Designing a minibinder against an Adelges cooleyi ankyrin repeat protein

The binder covers a largely hydrophobic surface formed by neighbouring helices and the loop between them, with charged side chains along its rim. This surface belongs to ankyrin repeat and SOCS box protein 12-like isoform X3 from Adelges cooleyi. All structures and binding effects described here are computed, and none has been measured.

Target sequence, possibly one domain of the protein: MLCNYAEQLEDSICGMSSEVEEICAAASSNGHLECLKYLHENGCPWNETTTLNAVSYGHLECLRYAIQNGCPYDTEKVEIALFEMYAEKK

Starting binder, 91 residues: NNKMKKLAKELLKKLEKKAKKSEYAQKAIKSIKKVIDKMSEKDAKLIIKMLENEEAPEEKDFYQKLFNESSSEDAKRVIRKIFFIIVIILQ

The predicted pose of the binder on its target:
């Protein structure tokens, strides 16, 4: 798991992939917090897709990590999705 | 009514200090303070209850109850913003 994301990052750094931001987004969508942390700490860029994936797939820990570490996000979308995620657990 | 809004603003100032590192929280609280002036006394009391209770996510029924009891869309929007600050920014 972590080795696969690390390999993807190395390939992107070497210019073998033009969609490097999808690596963080994938870790976020799958709820792989430790992988997301590794990727970010090693320079993997991220965008609003990383944040949106975290909340859309219900991965609160990935969402919190991304927000707290400066990942961009659409504030209104995430506010609504977060609250609805909690409401659905009723 | 005026006392409830003053208390809400004082509690928001405390939250603002706790979240001073968050640009989102600073902007959100500034917006919330403006909305507080237009709120009904009922909705302002709900916001005060929320601000006095900064408990962990396992208190989800508490926050949902406050949301459902609120009567205006502005109050519901404020509840969602405060929830985000408590759950995401401060944790």
């Amino acid at each position: 798991m972590l080795c696969n994301y690390a390999e993807q990052l190395e390939d992107s750094i070497c210019g073998m992939s033009s969609e490097v931001e999808e690596i963080c987004a994938a870790a976020s969508s799958n709820g792989h917090l430790e992988c997301l942390k590794y990727l970010h700490e090693n320079g993997c860029p991220w965008n609003e897709t990383t944040t949106l994936n975290a909340v859309s797939y219900g991965h609160l820990e990935c969402l919190r990590y991304a927000i707290q570490n400066g990942c961009p996000y659409d504030t209104e979308k995430v506010e609504i999705a977060l609250f609805e995620m909690y409401a659905e657990k009723k | 009514n005026n006392k409830m809004k003053k208390l809400a603003k004082e509690l928001l100032k405390k939250l603002e200090k706790k979240a001073k590192k968050s640009e989102y929280a600073q902007k959100a609280i500034k917006s919330i303070k403006k909305v507080i002036d237009k709120m009904s006394e009922k909705d302002a009391k709900l916001i005060i209850k929320m601000l006095e209770n900064e408990e962990a996510p396992e208190e989800k029924d508490f926050y949902q109850k406050l949301f459902n009891e609120s009567s205006s869309e502005d109050a519901k929007r404020v509840i969602r913003k405060i929830f985000f600050i408590i759950v995401i920014i401060l944790q």

Helix 5 of the binder supplies most of the starting interface. Its F84 sits among target I67, Y73, V78, E79 and L82, its I88 meets target L63, R64, I67 and L82, and its K81 forms a salt bridge with target E79. Both chains have an F83, and the target's is surrounded by binder F67, I79, R80 and F83. Each trial mutates the current lead, initially this starting binder.

1. K to I at position 49 and E to D at position 59 leave predicted affinity about the same. Neither site, the first in helix 3 and the second in a loop, holds a lasting contact with the target before or after, which probably explains the indifference. The mutations are not kept.

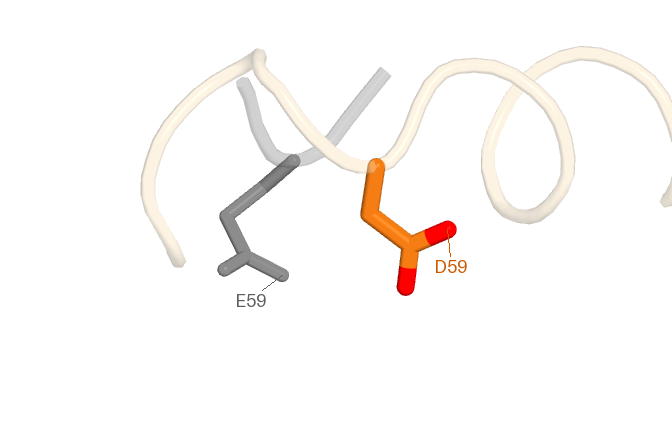
E to D at position 59, old side chain gray and new orange; target residues, blue in other close-ups, are too distant to draw. Here and below, any dashes link polar atoms that lie close in one sampled model; only those that persist from model to model count as bonds in the text.

2. With Y to F at position 63 and R to Q at position 80, the design is predicted to bind about as tightly as before. Either ring at 63, in helix 4, only grazes target F83. In helix 5, Q80 gives up the arginine's contact with target E79 but still lies against I80 and F83. The starting binder remains the current lead.

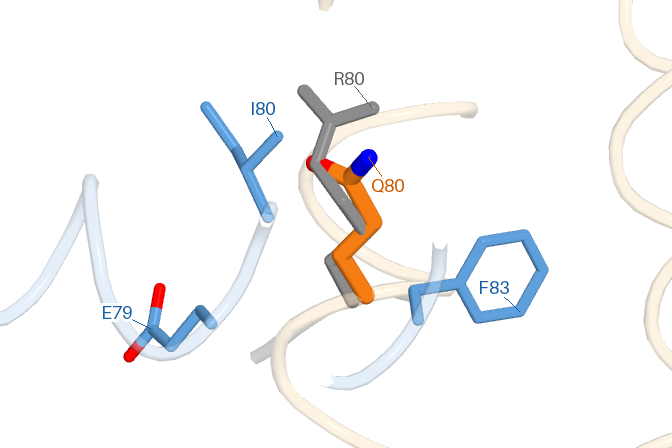
R to Q at position 80, with target E79, I80 and F83.

3. Y to Q at position 24 and R to W at position 80 make a far poorer predicted binder, which is discarded. Binder Y24, in helix 2, normally rests on target T75 and hydrogen bonds to E79. Losing that ring may matter, or tryptophan may crowd target I80 and F83, but the variant cannot be placed reliably, so both ideas are conjecture.

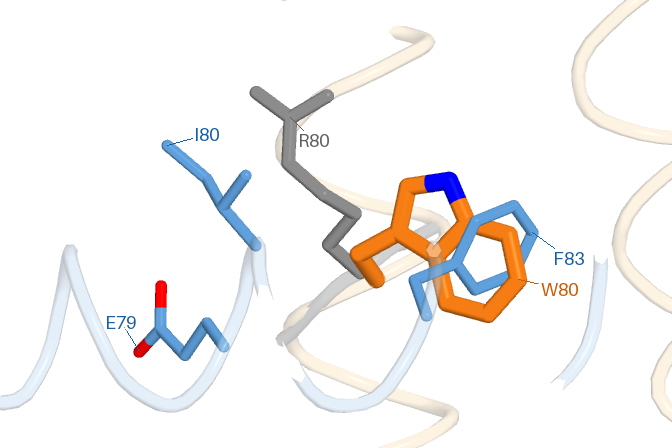
R to W at position 80, laid onto the earlier pose beside target E79, I80 and F83.

4. This trial combines P to L at position 57, F to Y at position 83, F to Q at position 84 and V to I at position 87. Predicted affinity is far lower, and the set is dropped. No trustworthy binding geometry emerges. Three mutations fall on the binding face of helix 5, and polar glutamine in the greasy site of binder F84 is a likely culprit, though it is not tested alone.

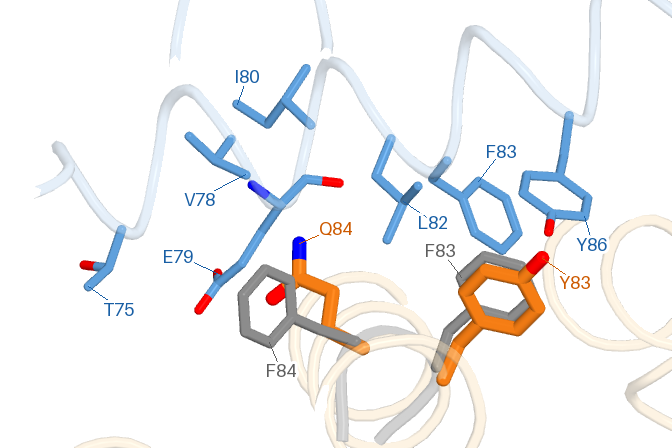
F to Q at position 84 and F to Y at position 83, overlaid on the earlier pose near target V78, E79, L82, F83 and Y86.

5. Y to F at position 63, now alone, gives a better predicted binder that becomes the current lead. Without its hydroxyl the ring still only brushes target F83, so local contacts do not explain the gain. Elsewhere, binder Y24 reaches target Y73, binder Q64 reaches target F83, and binder I88 adds a backbone hydrogen bond to target R64, while some helix 5 packing is lost. By comparison, Q80 may have cancelled this benefit in trial 2.

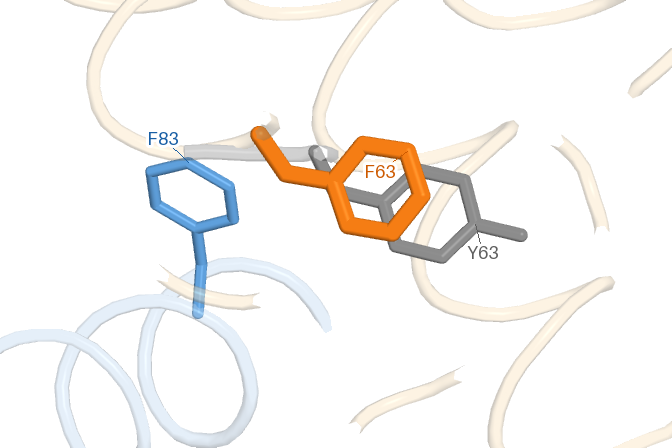
Y to F at position 63, beside target F83.

6. Predicted affinity hardly moves with Y to L at position 24 and F to R at position 67. L24 loses the tyrosine's packing and its hydrogen bond to target E79. R67, in helix 4, stays on target F83 and adds salt bridges to target E84 and E88. Loss and gain may offset each other, and neither mutation goes forward.

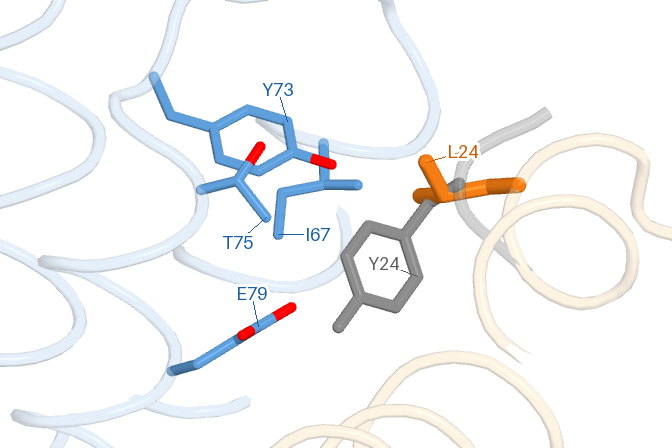
Y to L at position 24, with target I67, Y73, T75 and E79.

7. E to K at position 23, Y to R at position 24, D to E at position 61 and I to F at position 89 come together. The design is predicted to bind more tightly and becomes the current lead. R24 hydrogen bonds to the backbone of target I67, G70 and C71, where a helix ends and exposed carbonyls should suit a guanidinium group. F89, in helix 5, settles on target I67, which isoleucine scarcely reached. K23 has no stable contact, and E61 loses the aspartate's salt bridge to target K90. R24 and F89 are plausible contributors, but their effects cannot be separated.

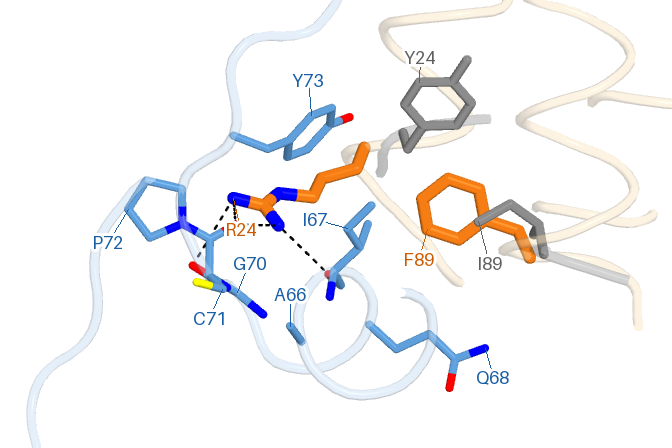
Y to R at position 24 and I to F at position 89, with target I67, Q68, G70, C71 and Y73.

8. After R to F at position 24 and K to R at position 81, the design is predicted to bind more weakly and is set aside. Phenylalanine cannot donate hydrogen bonds to the target backbone and merely skims target Y73. R81 preserves the salt bridge to target E79, so position 24 looks the likelier cause.

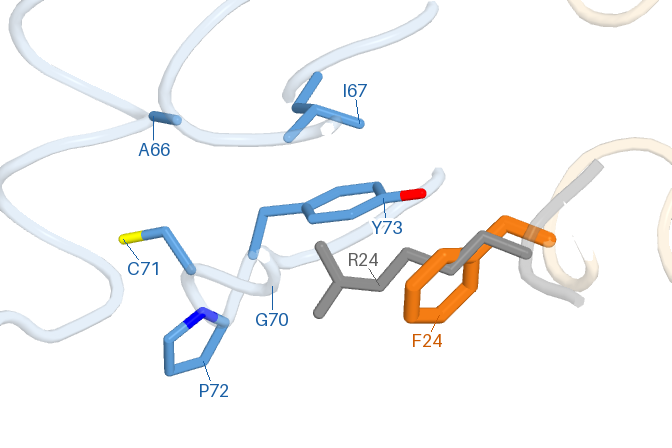
R to F at position 24, with target I67, G70, C71 and Y73.

9. R to V at position 24, F to P at position 67, I to Y at position 79 and F to Y at position 83 yield a far poorer predicted binder. V24 loses the hydrogen bonds to the target backbone, and the other three positions all let go of target F83. Proline may also distort helix 4. The damage is probably shared, and the current lead stands.

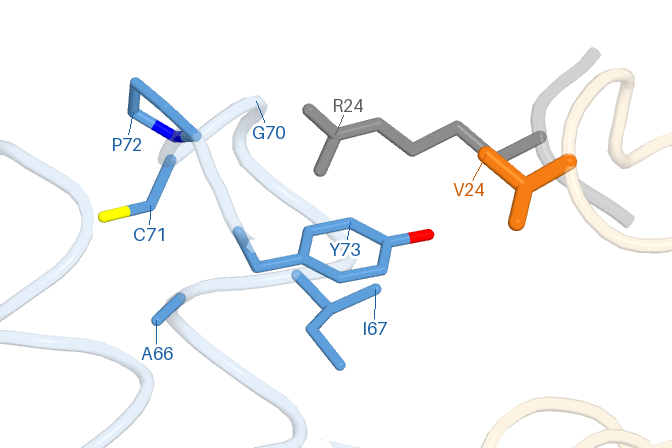
R to V at position 24, near target I67, G70, C71 and Y73.

10. With R to H at position 24 and F to Y at position 89, predicted affinity is lower. The shorter histidine hydrogen bonds to target Y73 but misses the backbone groups that arginine reaches, while Y89 loses firm contact with target I67. Either loss could be responsible, and both mutations are dropped.

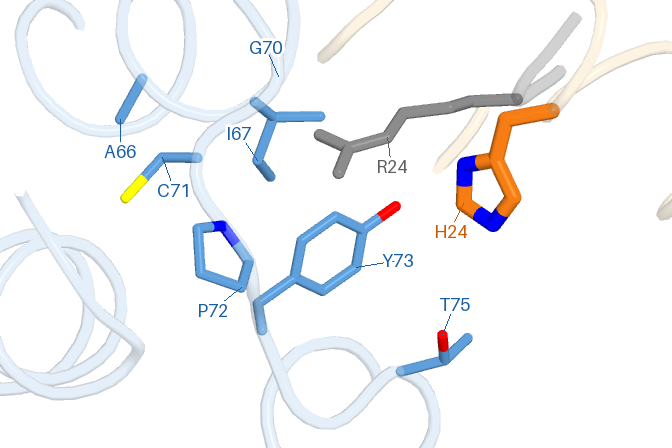
R to H at position 24, with target I67, G70, C71, Y73 and T75.

11. F to L at position 63 and K to R at position 81 produce a better predicted binder, and both enter the current lead. L63 lies against target F83, Y86 and A87, suggesting that a branched side chain fits where a flat ring made little contact. R81 retains the salt bridge to target E79, and binder Q64 gains a hydrogen bond to the backbone of target A87. The contacts point toward leucine, although no trial isolates it.

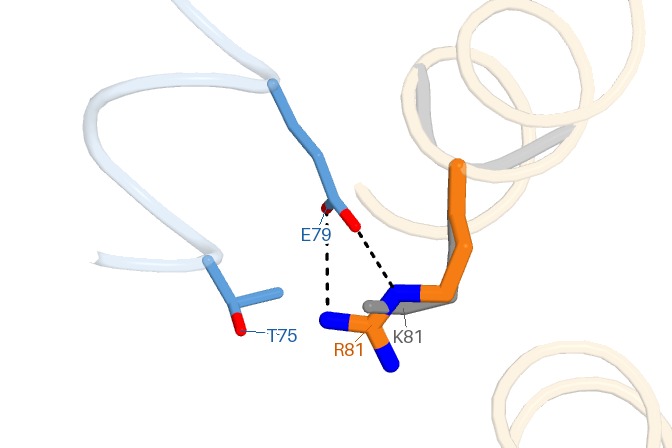
K to R at position 81, with target T75 and E79.

12. F to Y at position 84 lowers predicted affinity and is rejected. The added hydroxyl hydrogen bonds to target Y73, but the ring leaves target I67. Binder R24 also turns to Y73, giving up its bonds to the backbone of target I67 and G70. The new polar contacts apparently fail to repay what they displace.

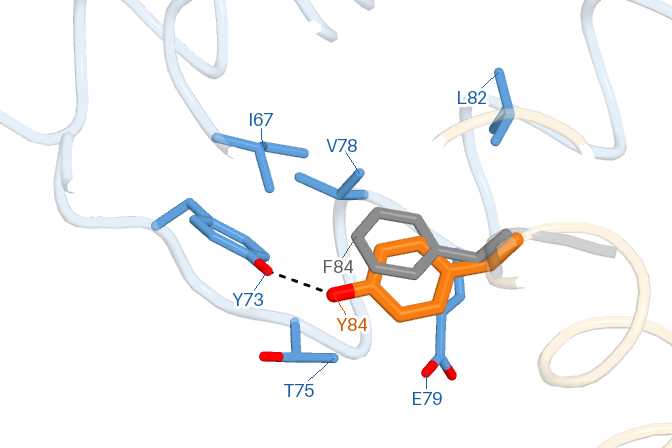
F to Y at position 84, among target I67, Y73, T75, V78, E79 and L82.

13. The mutations here are F to A at position 67, I to A at position 79, R to M at position 80 and F to L at position 83. The variant is predicted to bind more weakly and is not kept. A79 no longer reaches target F83, and binder L83 and I88 lose target L82, while M80 keeps the arginine's partners. Trimming several side chains at once probably leaves this hydrophobic patch less well covered.

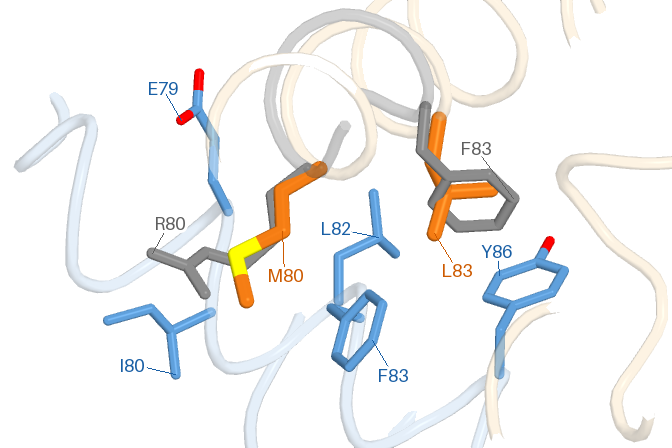
F to L at position 83 and R to M at position 80, with target E79, I80, L82, F83 and Y86.

14. F to V at position 83 leaves predicted affinity essentially unchanged. Valine still touches target F83 but loses L82 and Y86, and binder P57 replaces E58 against target Y86. The binder's ring at this position therefore seems dispensable despite its broad contacts. The current lead stays as it is.

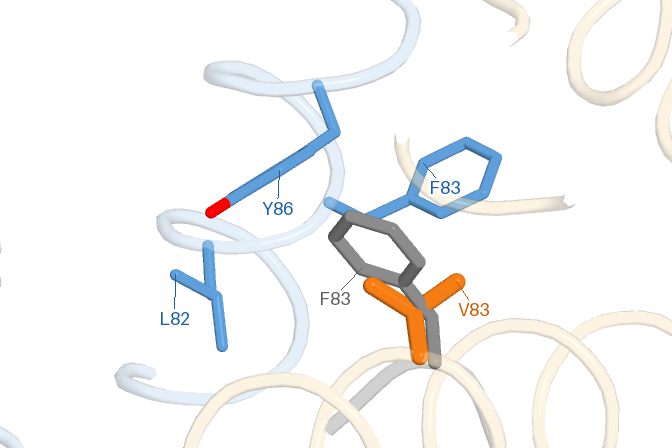
F to V at position 83, with target L82, F83 and Y86.

15. Q to L at position 64, R to Y at position 81, F to W at position 83 and Q to E at position 91 give a design predicted to bind far more weakly. Y81 cannot form the salt bridge to target E79, and L64 forfeits the hydrogen bond to target A87. Bulky W83 loses target L82, while the terminal residue remains marginal. Lost polar pairing and crowding may both contribute, and nothing is retained.

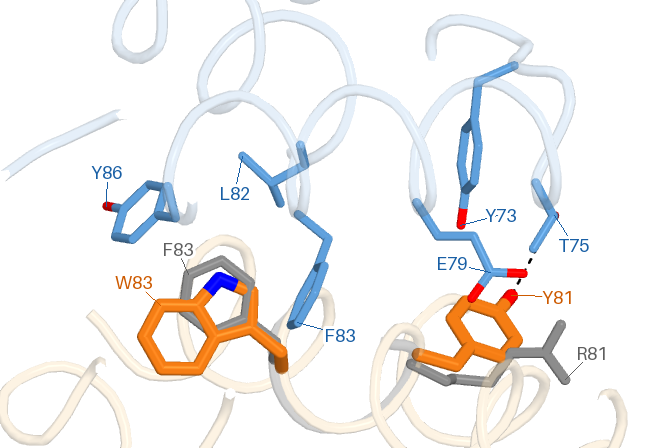
R to Y at position 81 and F to W at position 83, with target T75, E79, L82, F83 and Y86.

16. R to L at position 24, K to S at position 60, F to M at position 67 and F to H at position 83 make a comparable predicted binder, leaving the current lead in place. S60, M67 and H83 keep their predecessors' partners. L24 rests on target Y73 without the arginine's hydrogen bonds, so these are not indispensable. A new salt bridge from binder E58 to target K89 and a hydrogen bond from binder Q91 to target R64 may compensate.

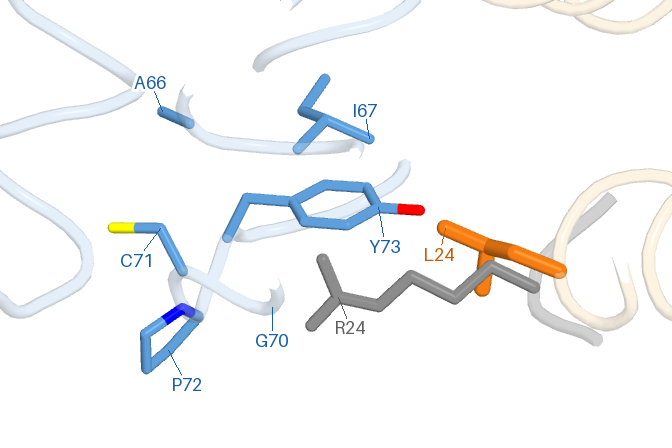
R to L at position 24, with target I67, G70, C71 and Y73.

The best design is that of trial 11, a far better predicted binder than the start, with a confidently modelled interface. It carries K23, R24, E61, L63, R81 and F89.

Final sequence: NNKMKKLAKELLKKLEKKAKKSKRAQKAIKSIKKVIDKMSEKDAKLIIKMLENEEAPEEKEFLQKLFNESSSEDAKRVIRRIFFIIVIFLQ

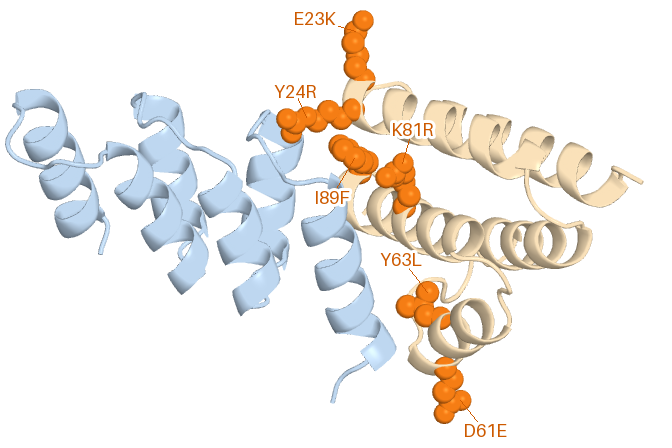
The final complex, target pale blue and binder pale orange, with side chains that differ from the start as orange spheres.

The predictions favor a hydrophobic face on binder helix 5, with F84, V87, I88 and F89 covering the region around target I67 and L82. They also favor enclosing target F83 with binder L63, F67, I79 and the long side chain of R80. At the rim, the preferred arrangement has a positive residue at binder position 81 for target E79, Q64 for the backbone of target A87, and R24 for the backbone around target G70, although leucine at 24 is tolerated in some combinations.

Binder position 83 accepts valine, and histidine alongside other mutations, whereas tyrosine and tryptophan appear there only in multiple mutants with far lower predicted affinity. The models argue against shrinking several residues around target F83 together and, most directly, against adding polarity at binder position 84, where even one hydroxyl lowers predicted affinity.